# Shaping a minibinder against NusB

How can a small protein cover an oily patch while accommodating the charged and polar groups around it? That is the problem posed by this largely helical site on the transcription antitermination protein NusB from Candidatus Lambdaproteobacteria.

Target sequence: MPQLDRRQARTLAFLCQYQRQRLPGIAPAEEMLMSSTRIKPKNLEFAQNLLATVLSRQEEIDRLIQKHSSNWKQSRLLEPLNALLRVSIAELLAVEEVDDKVVFNEAIEICRAYVGEKSIKLLNGILHAVSQEVRSD

Starting binder, 82 residues: EERFREVVKSLYEKYKDDEEKFVEVFHSILLIFAALGGGKKVKKKFKDQEKIKKLLRKAKRKAKDAESFAATFQDILEAVQQ

Computed backbone of the complex, before any changes:
């Protein structure tokens, strides 16, 4: 699979997760997206898998975020930063064949585009700490 | 396309009485569809959020019914994707 196709899928999963957080219990953009013709089925499936993983493992993912953000003197997590962390950690947990460095780099690019430069350090620190916990052997 | 328009009309009816949530719903849809269109336009649209939200408020307030809003929203979506 081309890396560009998966980059779009990760961005899409992030935006859908952000929408879920802003509109709890409602998935109208996800339904419109699923009926849209612009995304190849395999990339849509990848995005759907990330979103399903966030939902099915939400307690574990949120615990990991809280554990590794609470050890750092508090900054309030922006809603889009929280959405990005959730999707990225879901990838770390569920897509073991993807190198965690790829997950970090892709998350940083989404953060730069949608969340803001000021959040990159915090994002990166949390993702590295989570990866060391869930991917260390 | 016809399914897209029906979804827009359904969302209009569901949220027309809560302007803040209405604007957030349709803004989220615009962001997702802008992301499907390519990276540079998405970045600019994210920075112009308040301008886009003002357009959505105006469109909501001018709409007579779900059909008229859906037509206006389609125009906004096309403009965002260009």
């Amino acid at each position: 699979m081309p890396q560009l196709d998966r980059r779009q899928a990760r961005t899409l999963a992030f935006l859908c997760q952000y929408q879920r957080q802003r509109l709890p219990g409602i998935a109208p953009a996800e339904e419109m997206l699923m009926s849209s013709t612009r995304i190849k089925p395999k990339n849509l499936e990848f995005a759907q898998n990330l979103l399903a993983t966030v939902l099915s493992r939400q307690e574990e993912i949120d615990r990991l975020i809280q554990k590794h953000s609470s050890n750092w003197k508090q900054s309030r997590l922006l809603e889009p930063l929280n959405a990005l962390l959730r999707v990225s950690i879901a990838e770390l947990l569920a897509v073991e064949e993807v190198d965690d460095k790829v997950v970090f780099n892709e998350a940083i690019e989404i953060c730069r585009a949608y969340v803001g430069e000021k959040s990159i350090k915090l994002l990166n620190g949390i993702l590295h700490a989570v990866s060391q916990e869930v991917r260390s052997d | 396309e016809e399914r897209f328009r029906e979804v827009v009309k359904s969302l209009y009816e569901k949220y027309k009485d809560d302007e803040e949530k209405f604007v957030e719903v349709f803004h989220s849809i615009l962001l997702i569809f802008a992301a499907l269109g390519g990276g540079k336009k998405v970045k600019k649209k994210f920075k112009d959020q308040e301008k886009i939200k003002k357009l959505l408020r105006k469109a909501k307030r001018k709409a007579k019914d779900a059909e008229s809003f859906a037509a206006t929203f389609q125009d906004i979506l096309e403009a965002v994707q260009q």

All structures and outcomes here come from computation, not from measurement. Each step mutates the best design so far, and mutations always refer to the binder.

## Step 1: E1Q/F33L/G37K

On the binder's second helix, Phe33 rests against target Met32 and Ser36, and Gly37 grazes Arg38. Binder Glu1 has no steady partner. What is the expected outcome of E1Q/F33L/G37K?

Prediction: Probably unchanged binding, so the starting design stays. The pose shifts and Leu33 meets target Leu33, while Gln1 and Lys37 remain free. Contacts gained and lost may cancel out.

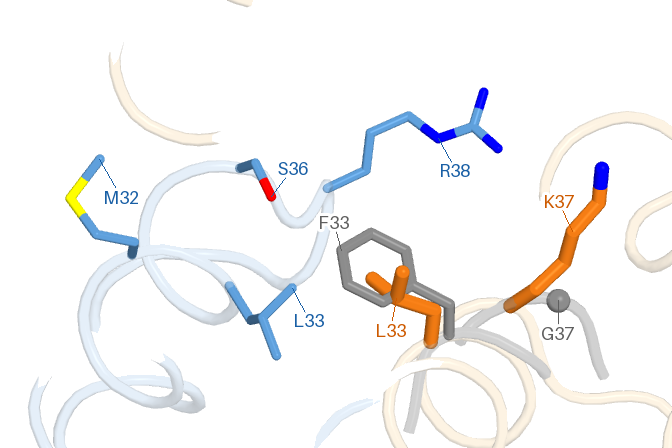
F33L/G37K, with old side chains gray, new ones orange, and target Met32, Leu33, Ser36 and Arg38 blue. Each close-up shows one of several predicted models, with close polar atoms joined by dashes; only those that persist from model to model count as bonds in the text.

## Step 2: F4E/L11Y/S28A

First-helix Phe4 and Leu11 touch target Met32 and Pro28 respectively, while second-helix Ser28 meets target Gln19. What is the verdict on F4E/L11Y/S28A?

Prediction: Highly beneficial, and all three are kept. Glu4 retains target Met32, hydrogen-bonds to Ser36 and forms a salt bridge with Arg38. Tyr11 retains target Pro28 and hydrogen-bonds to Glu31, while Ala28 stays against target Gln19. Adding polar bonds while preserving packing probably helps, though no mutation can be credited individually.

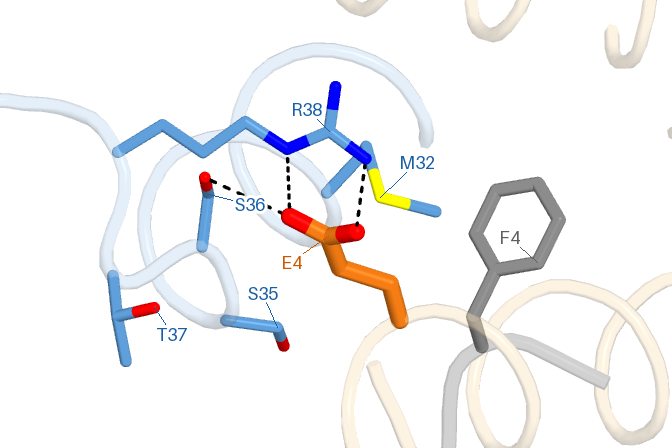
F4E beside target Met32, Ser36 and Arg38.

## Step 3: H27Y/F33Q/K44M

Phe33 now lies against target Met32 and Arg38, while the binder's second-helix His27 and loop Lys44 lack steady contacts. In which direction does H27Y/F33Q/K44M push binding?

Prediction: Upward, and the trio carries forward. Gln33 keeps target Met32, while Tyr27 and Met44 brush target Tyr18 and Tyr114 respectively. The gain may be indirect: binder Gln49 now hydrogen-bonds to Tyr18, and binder Phe46 makes a backbone hydrogen bond with Tyr114.

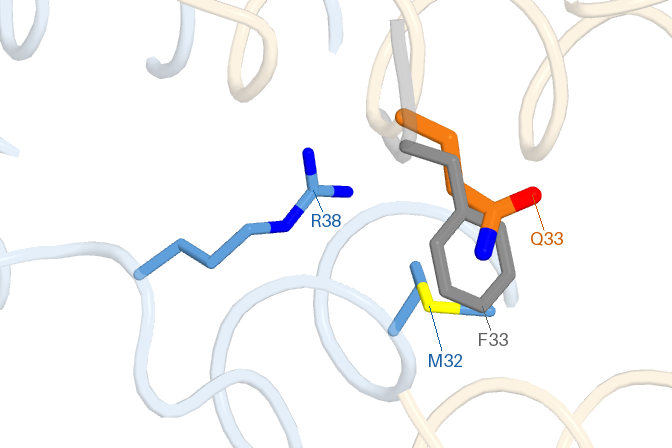
F33Q beside target Met32 and Arg38.

## Step 4: I32Q/V42I/K53E

Second-helix Ile32 nestles among target Leu12, Leu15, Ala29, Met32 and Leu33. Loop Val42 grazes target Tyr114, and third-helix Lys53 sits near the target's likewise positive Arg22. How does I32Q/V42I/K53E alter recognition?

Prediction: Recognition worsens, and the set is dropped. Gln32 hydrogen-bonds to target Leu12's backbone but loses Leu15 and Leu33. Ile42 contacts target Tyr114, and Glu53 finds no partner. Placing an amide in an oily pocket may outweigh any relief of charge repulsion.

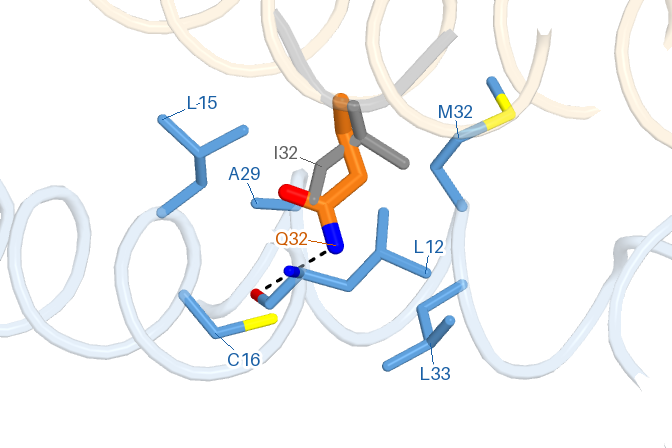
I32Q among target Leu12, Leu15, Ala29, Met32 and Leu33.

## Step 5: R3L

First-helix Arg3 leans on target Ser35. Is R3L a downgrade from the best design so far?

Prediction: Yes, a downgrade, so Arg3 stays. Leu3 only skims Ser35, suggesting that a longer, polar side chain better suits this spot.

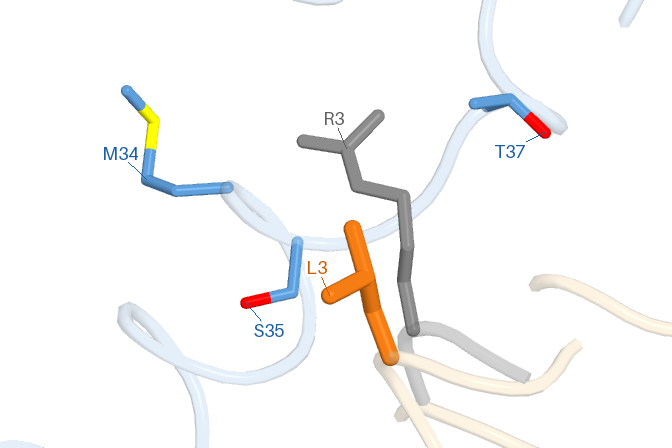
R3L near target Met34, Ser35 and Thr37.

## Step 6: E4F/Y11P/K45R

Glu4 engages target Met32, Ser36 and Arg38; Tyr11 holds target Pro28 and Glu31; loop Lys45 touches target Tyr114. What verdict would you give E4F/Y11P/K45R?

Prediction: Unfavourable; binding falls sharply. Phe4 and Pro11 make no steady contact, and Arg45 only brushes target Arg112, Ala113 and Tyr114. The lost polar bonds probably matter, and proline may also distort the first helix.

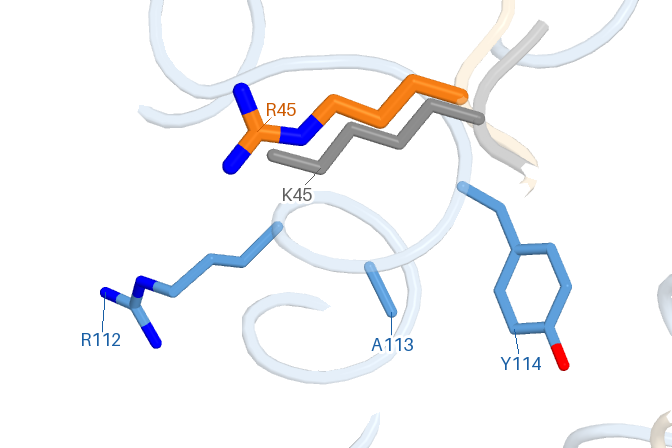
K45R near target Arg112, Ala113 and Tyr114.

## Step 7: L36E

Second-helix Leu36 sits against target Leu12, Arg38 and Ile39. What binding outcome is expected of L36E?

Prediction: Probably much diminished binding. Glu36 keeps only Ile39 and forms no salt bridge with Arg38. Despite that nearby positive charge, the position seems to need hydrophobic packing, which would make shedding a carboxylate's water costly.

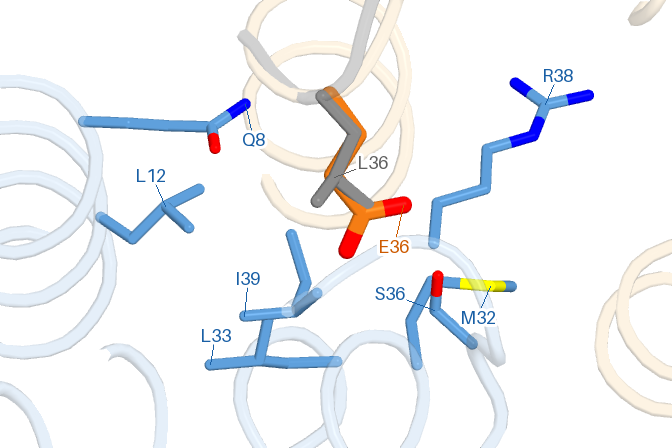
L36E beside target Leu12, Arg38 and Ile39.

## Step 8: Q33V/L36D/G37W

Gln33 touches target Met32, Leu36 spans target Leu12, Arg38 and Ile39, and Gly37 grazes that arginine. What is the verdict on Q33V/L36D/G37W?

Prediction: Severely detrimental. Val33 keeps Met32 and Trp37 skims target Gln8, but Asp36 has no steady contact. The acid at position 36 is a likely culprit, given what L36E does alone.

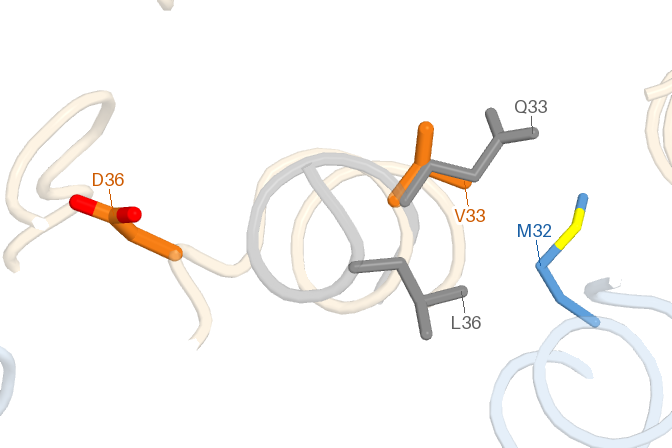
L36D/Q33V near target Met32, with the old binder laid onto the new pose.

## Step 9: E4Y/Q33E/A35K

Glu4 bonds to target Ser36 and Arg38, Gln33 touches target Met32, and second-helix Ala35 hydrogen-bonds through its backbone to target Gln8. Which way does E4Y/Q33E/A35K push binding?

Prediction: Steeply downward. Glu33 forms a salt bridge with Arg38, and Lys35 lies across target Gln8, Thr11, Leu12 and Leu15. These gains apparently cannot offset Tyr4 disengaging and binder Ile32 losing target Leu12 and Leu33.

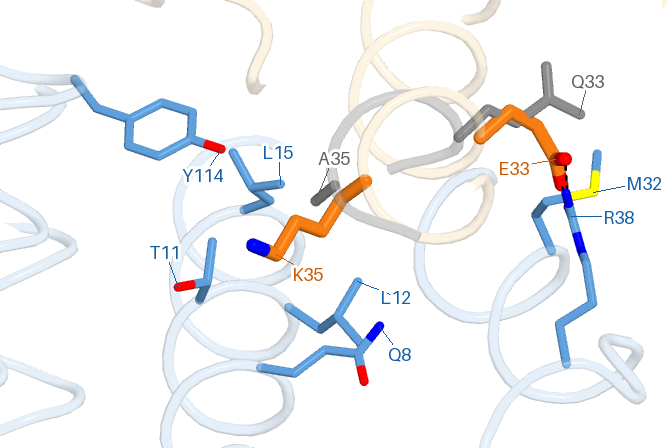
A35K/Q33E with target Gln8, Thr11, Leu12, Leu15, Met32 and Arg38.

## Step 10: E1Y/I32V/Q33Y

Glu1 brushes target Thr37 and Arg38, Ile32 fills the oily pocket, and Gln33 meets target Met32. How does E1Y/I32V/Q33Y change recognition?

Prediction: Recognition worsens greatly. Tyr1 is unengaged and Tyr33 adds Arg38, but Val32 no longer reaches target Leu12 or Leu15. Valine, one carbon smaller, may underfill the pocket. Binder Gln49 also loses its hydrogen bond to target Tyr18.

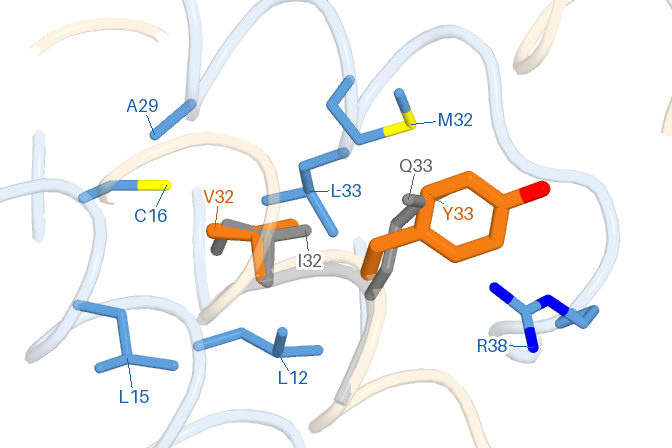
I32V/Q33Y with target Leu12, Leu15, Met32 and Arg38.

## Step 11: E4Y/V7S/E24Y

Glu4 bonds to target Ser36 and Arg38, first-helix Val7 touches target Met32, and second-helix Glu24 pairs with target Arg22. Should E4Y/V7S/E24Y count as a downgrade?

Prediction: Yes, a large one. Tyr4 and Ser7 touch only Met32, while Tyr24 hydrogen-bonds to Arg22. Losing two salt bridges, along with some of binder Ile32's packing, plausibly explains the drop.

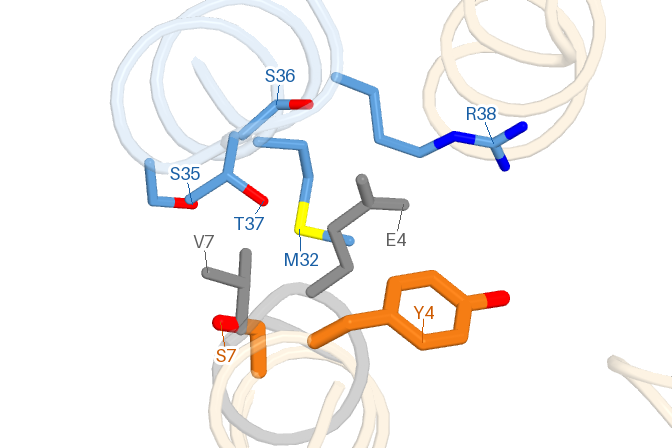
E4Y/V7S near target Met32, Ser36 and Arg38.

## Step 12: E1M/E4N/Y27F

Glu1 skims target Thr37 and Arg38, Glu4 engages target Met32, Ser36 and Arg38, and Tyr27 grazes target Tyr18. How would you judge E1M/E4N/Y27F?

Prediction: Very unfavourable; binding goes far down. Phe27 settles against Tyr18, but Met1 and Asn4 find no steady partner. Polarity alone seems insufficient at position 4, since asparagine lacks glutamate's reach and charge.

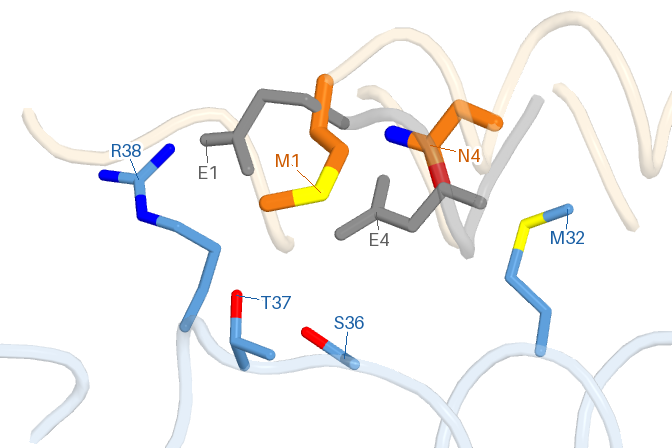
E4N/E1M near target Met32, Ser36, Thr37 and Arg38.

## Step 13: A28W

The binder's small Ala28 rests on target Gln19. What is the expected outcome of A28W?

Prediction: Probably unchanged binding, so alanine stays. Trp28 spreads over target Tyr18, Gln19, Arg22 and Leu23, but binder Glu24 loses its salt bridge to Arg22. The extra packing may simply balance that loss.

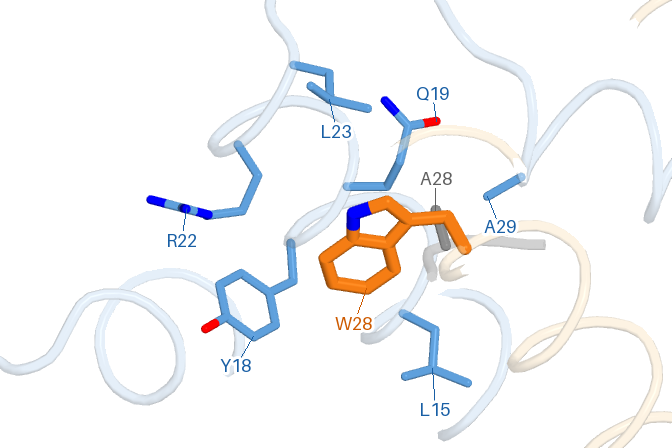
A28W with target Tyr18, Gln19, Arg22 and Leu23.

## Step 14: I32L/L36V/G38S

Ile32 occupies the pocket, Leu36 touches target Leu12, Arg38 and Ile39, and loop Gly38 brushes target Gln8. What is the verdict on I32L/L36V/G38S?

Prediction: Detrimental. Leu32 loses target Leu15, Val36 loses target Leu12, and Ser38 is unengaged. Both helix positions remain hydrophobic, so shape and reach appear to matter too.

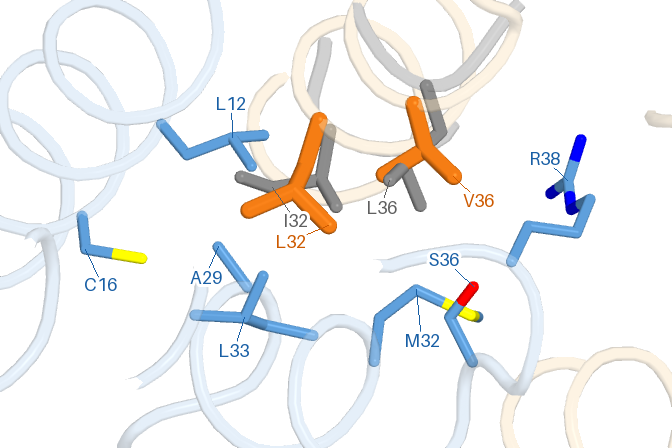
I32L/L36V among target Leu12, Ala29, Met32, Leu33 and Arg38.

## Step 15: E4L/V7I/Q49K

Glu4 bonds to target Ser36 and Arg38, Val7 touches target Met32, and third-helix Gln49 hydrogen-bonds to target Tyr18. In which direction does E4L/V7I/Q49K move binding?

Prediction: Far downward. Leu4 and Ile7 both contact Met32, while Lys49 merely grazes Tyr18. Hydrophobic contact with the methionine apparently cannot replace the missing polar bonds.

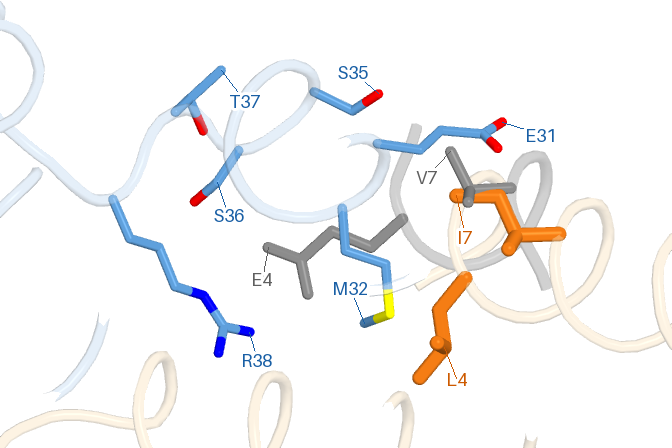
E4L/V7I near target Met32, Ser36 and Arg38.

## Step 16: K43P

Lys43, in the loop between the binder's second and third helices, has no steady target contact. How does K43P affect recognition?

Prediction: Recognition improves, and proline is kept. Pro43 only brushes target Ala113 and Tyr114, but binder Lys41 now rests on both, and Met44 gains target Phe14. Binder Phe46 gives up target Pro80 and its backbone bond to Tyr114. Proline restricts the backbone and may hold its neighbours in a more useful arrangement.

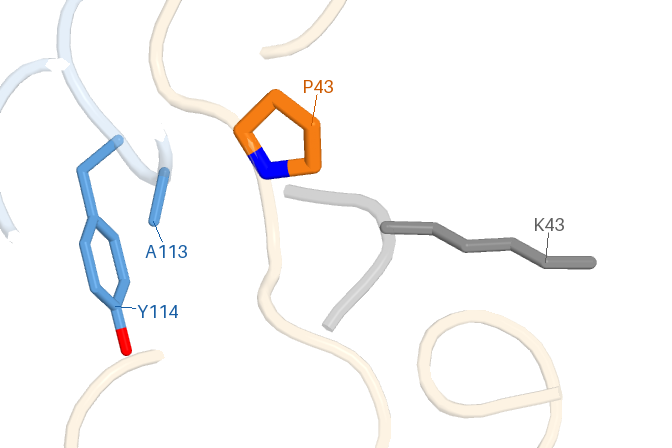
K43P beside target Ala113 and Tyr114, with the old binder laid onto the new pose.

## Step 17: I32F/L36V/V42H

Ile32 sits in the pocket, Leu36 touches target Leu12 and Arg38, and Val42 skims target Tyr114. Is I32F/L36V/V42H a downgrade from the best design so far?

Prediction: Yes, a major one. Phe32 trades target Leu15 for Cys16, Val36 keeps both partners, and His42 is unengaged. Binder Glu4 also loses its hydrogen bond to target Ser36. The bulky ring may disturb the fit, though the contacts do not fully explain so large a drop.

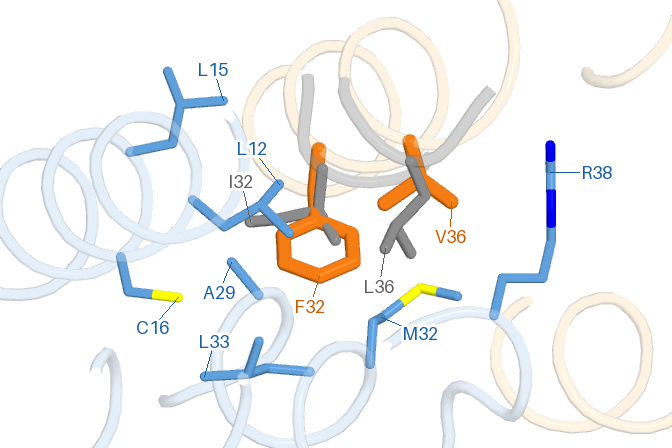
I32F/L36V among target Leu12, Leu15, Cys16 and Arg38.

## Which design comes out best?

The best design combines F4E/L11Y/S28A, H27Y/F33Q/K44M and K43P. It is predicted to bind far better than the start, with a confidently modelled interface.

Final sequence: EEREREVVKSYYEKYKDDEEKFVEVFYAILLIQAALGGGKKVPMKFKDQEKIKKLLRKAKRKAKDAESFAATFQDILEAVQQ

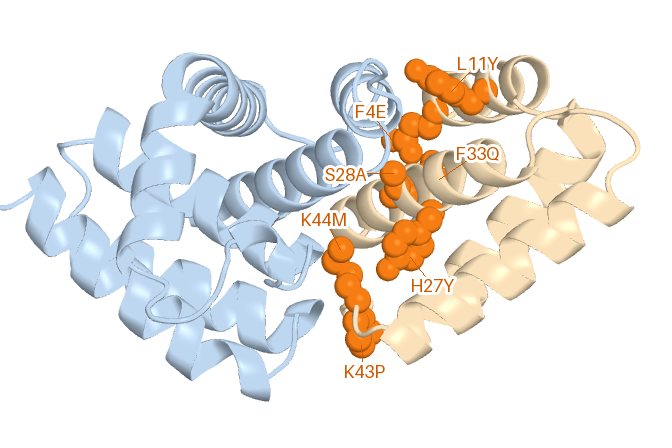
The final complex, with the target pale blue, the binder pale orange and side chains that differ from the start as orange spheres.

## What does this target want from a binder?

The predictions favour a closely fitted hydrophobic centre: isoleucine at binder position 32, among target Leu12, Leu15, Ala29, Met32 and Leu33, and leucine at 36, against target Leu12 and Arg38.

Around it, they favour matched polar partners. Glu4 reaches target Ser36 and Arg38, and every variant replacing it fares far worse, though always alongside other mutations. Binder Arg3, Tyr11, Glu24 and Gln49 meet target Ser35, Glu31, Arg22 and Tyr18 respectively. In the loop, Pro43 appears to help Lys41 and Met44 settle around target Tyr114. Binder position 28 accepts alanine or tryptophan about equally.

The predictions argue against an acid at 36 or leucine at 3. Combined mutations also suggest avoiding valine at 36, proline within the first helix, and polar, smaller, bulkier or differently branched replacements for Ile32.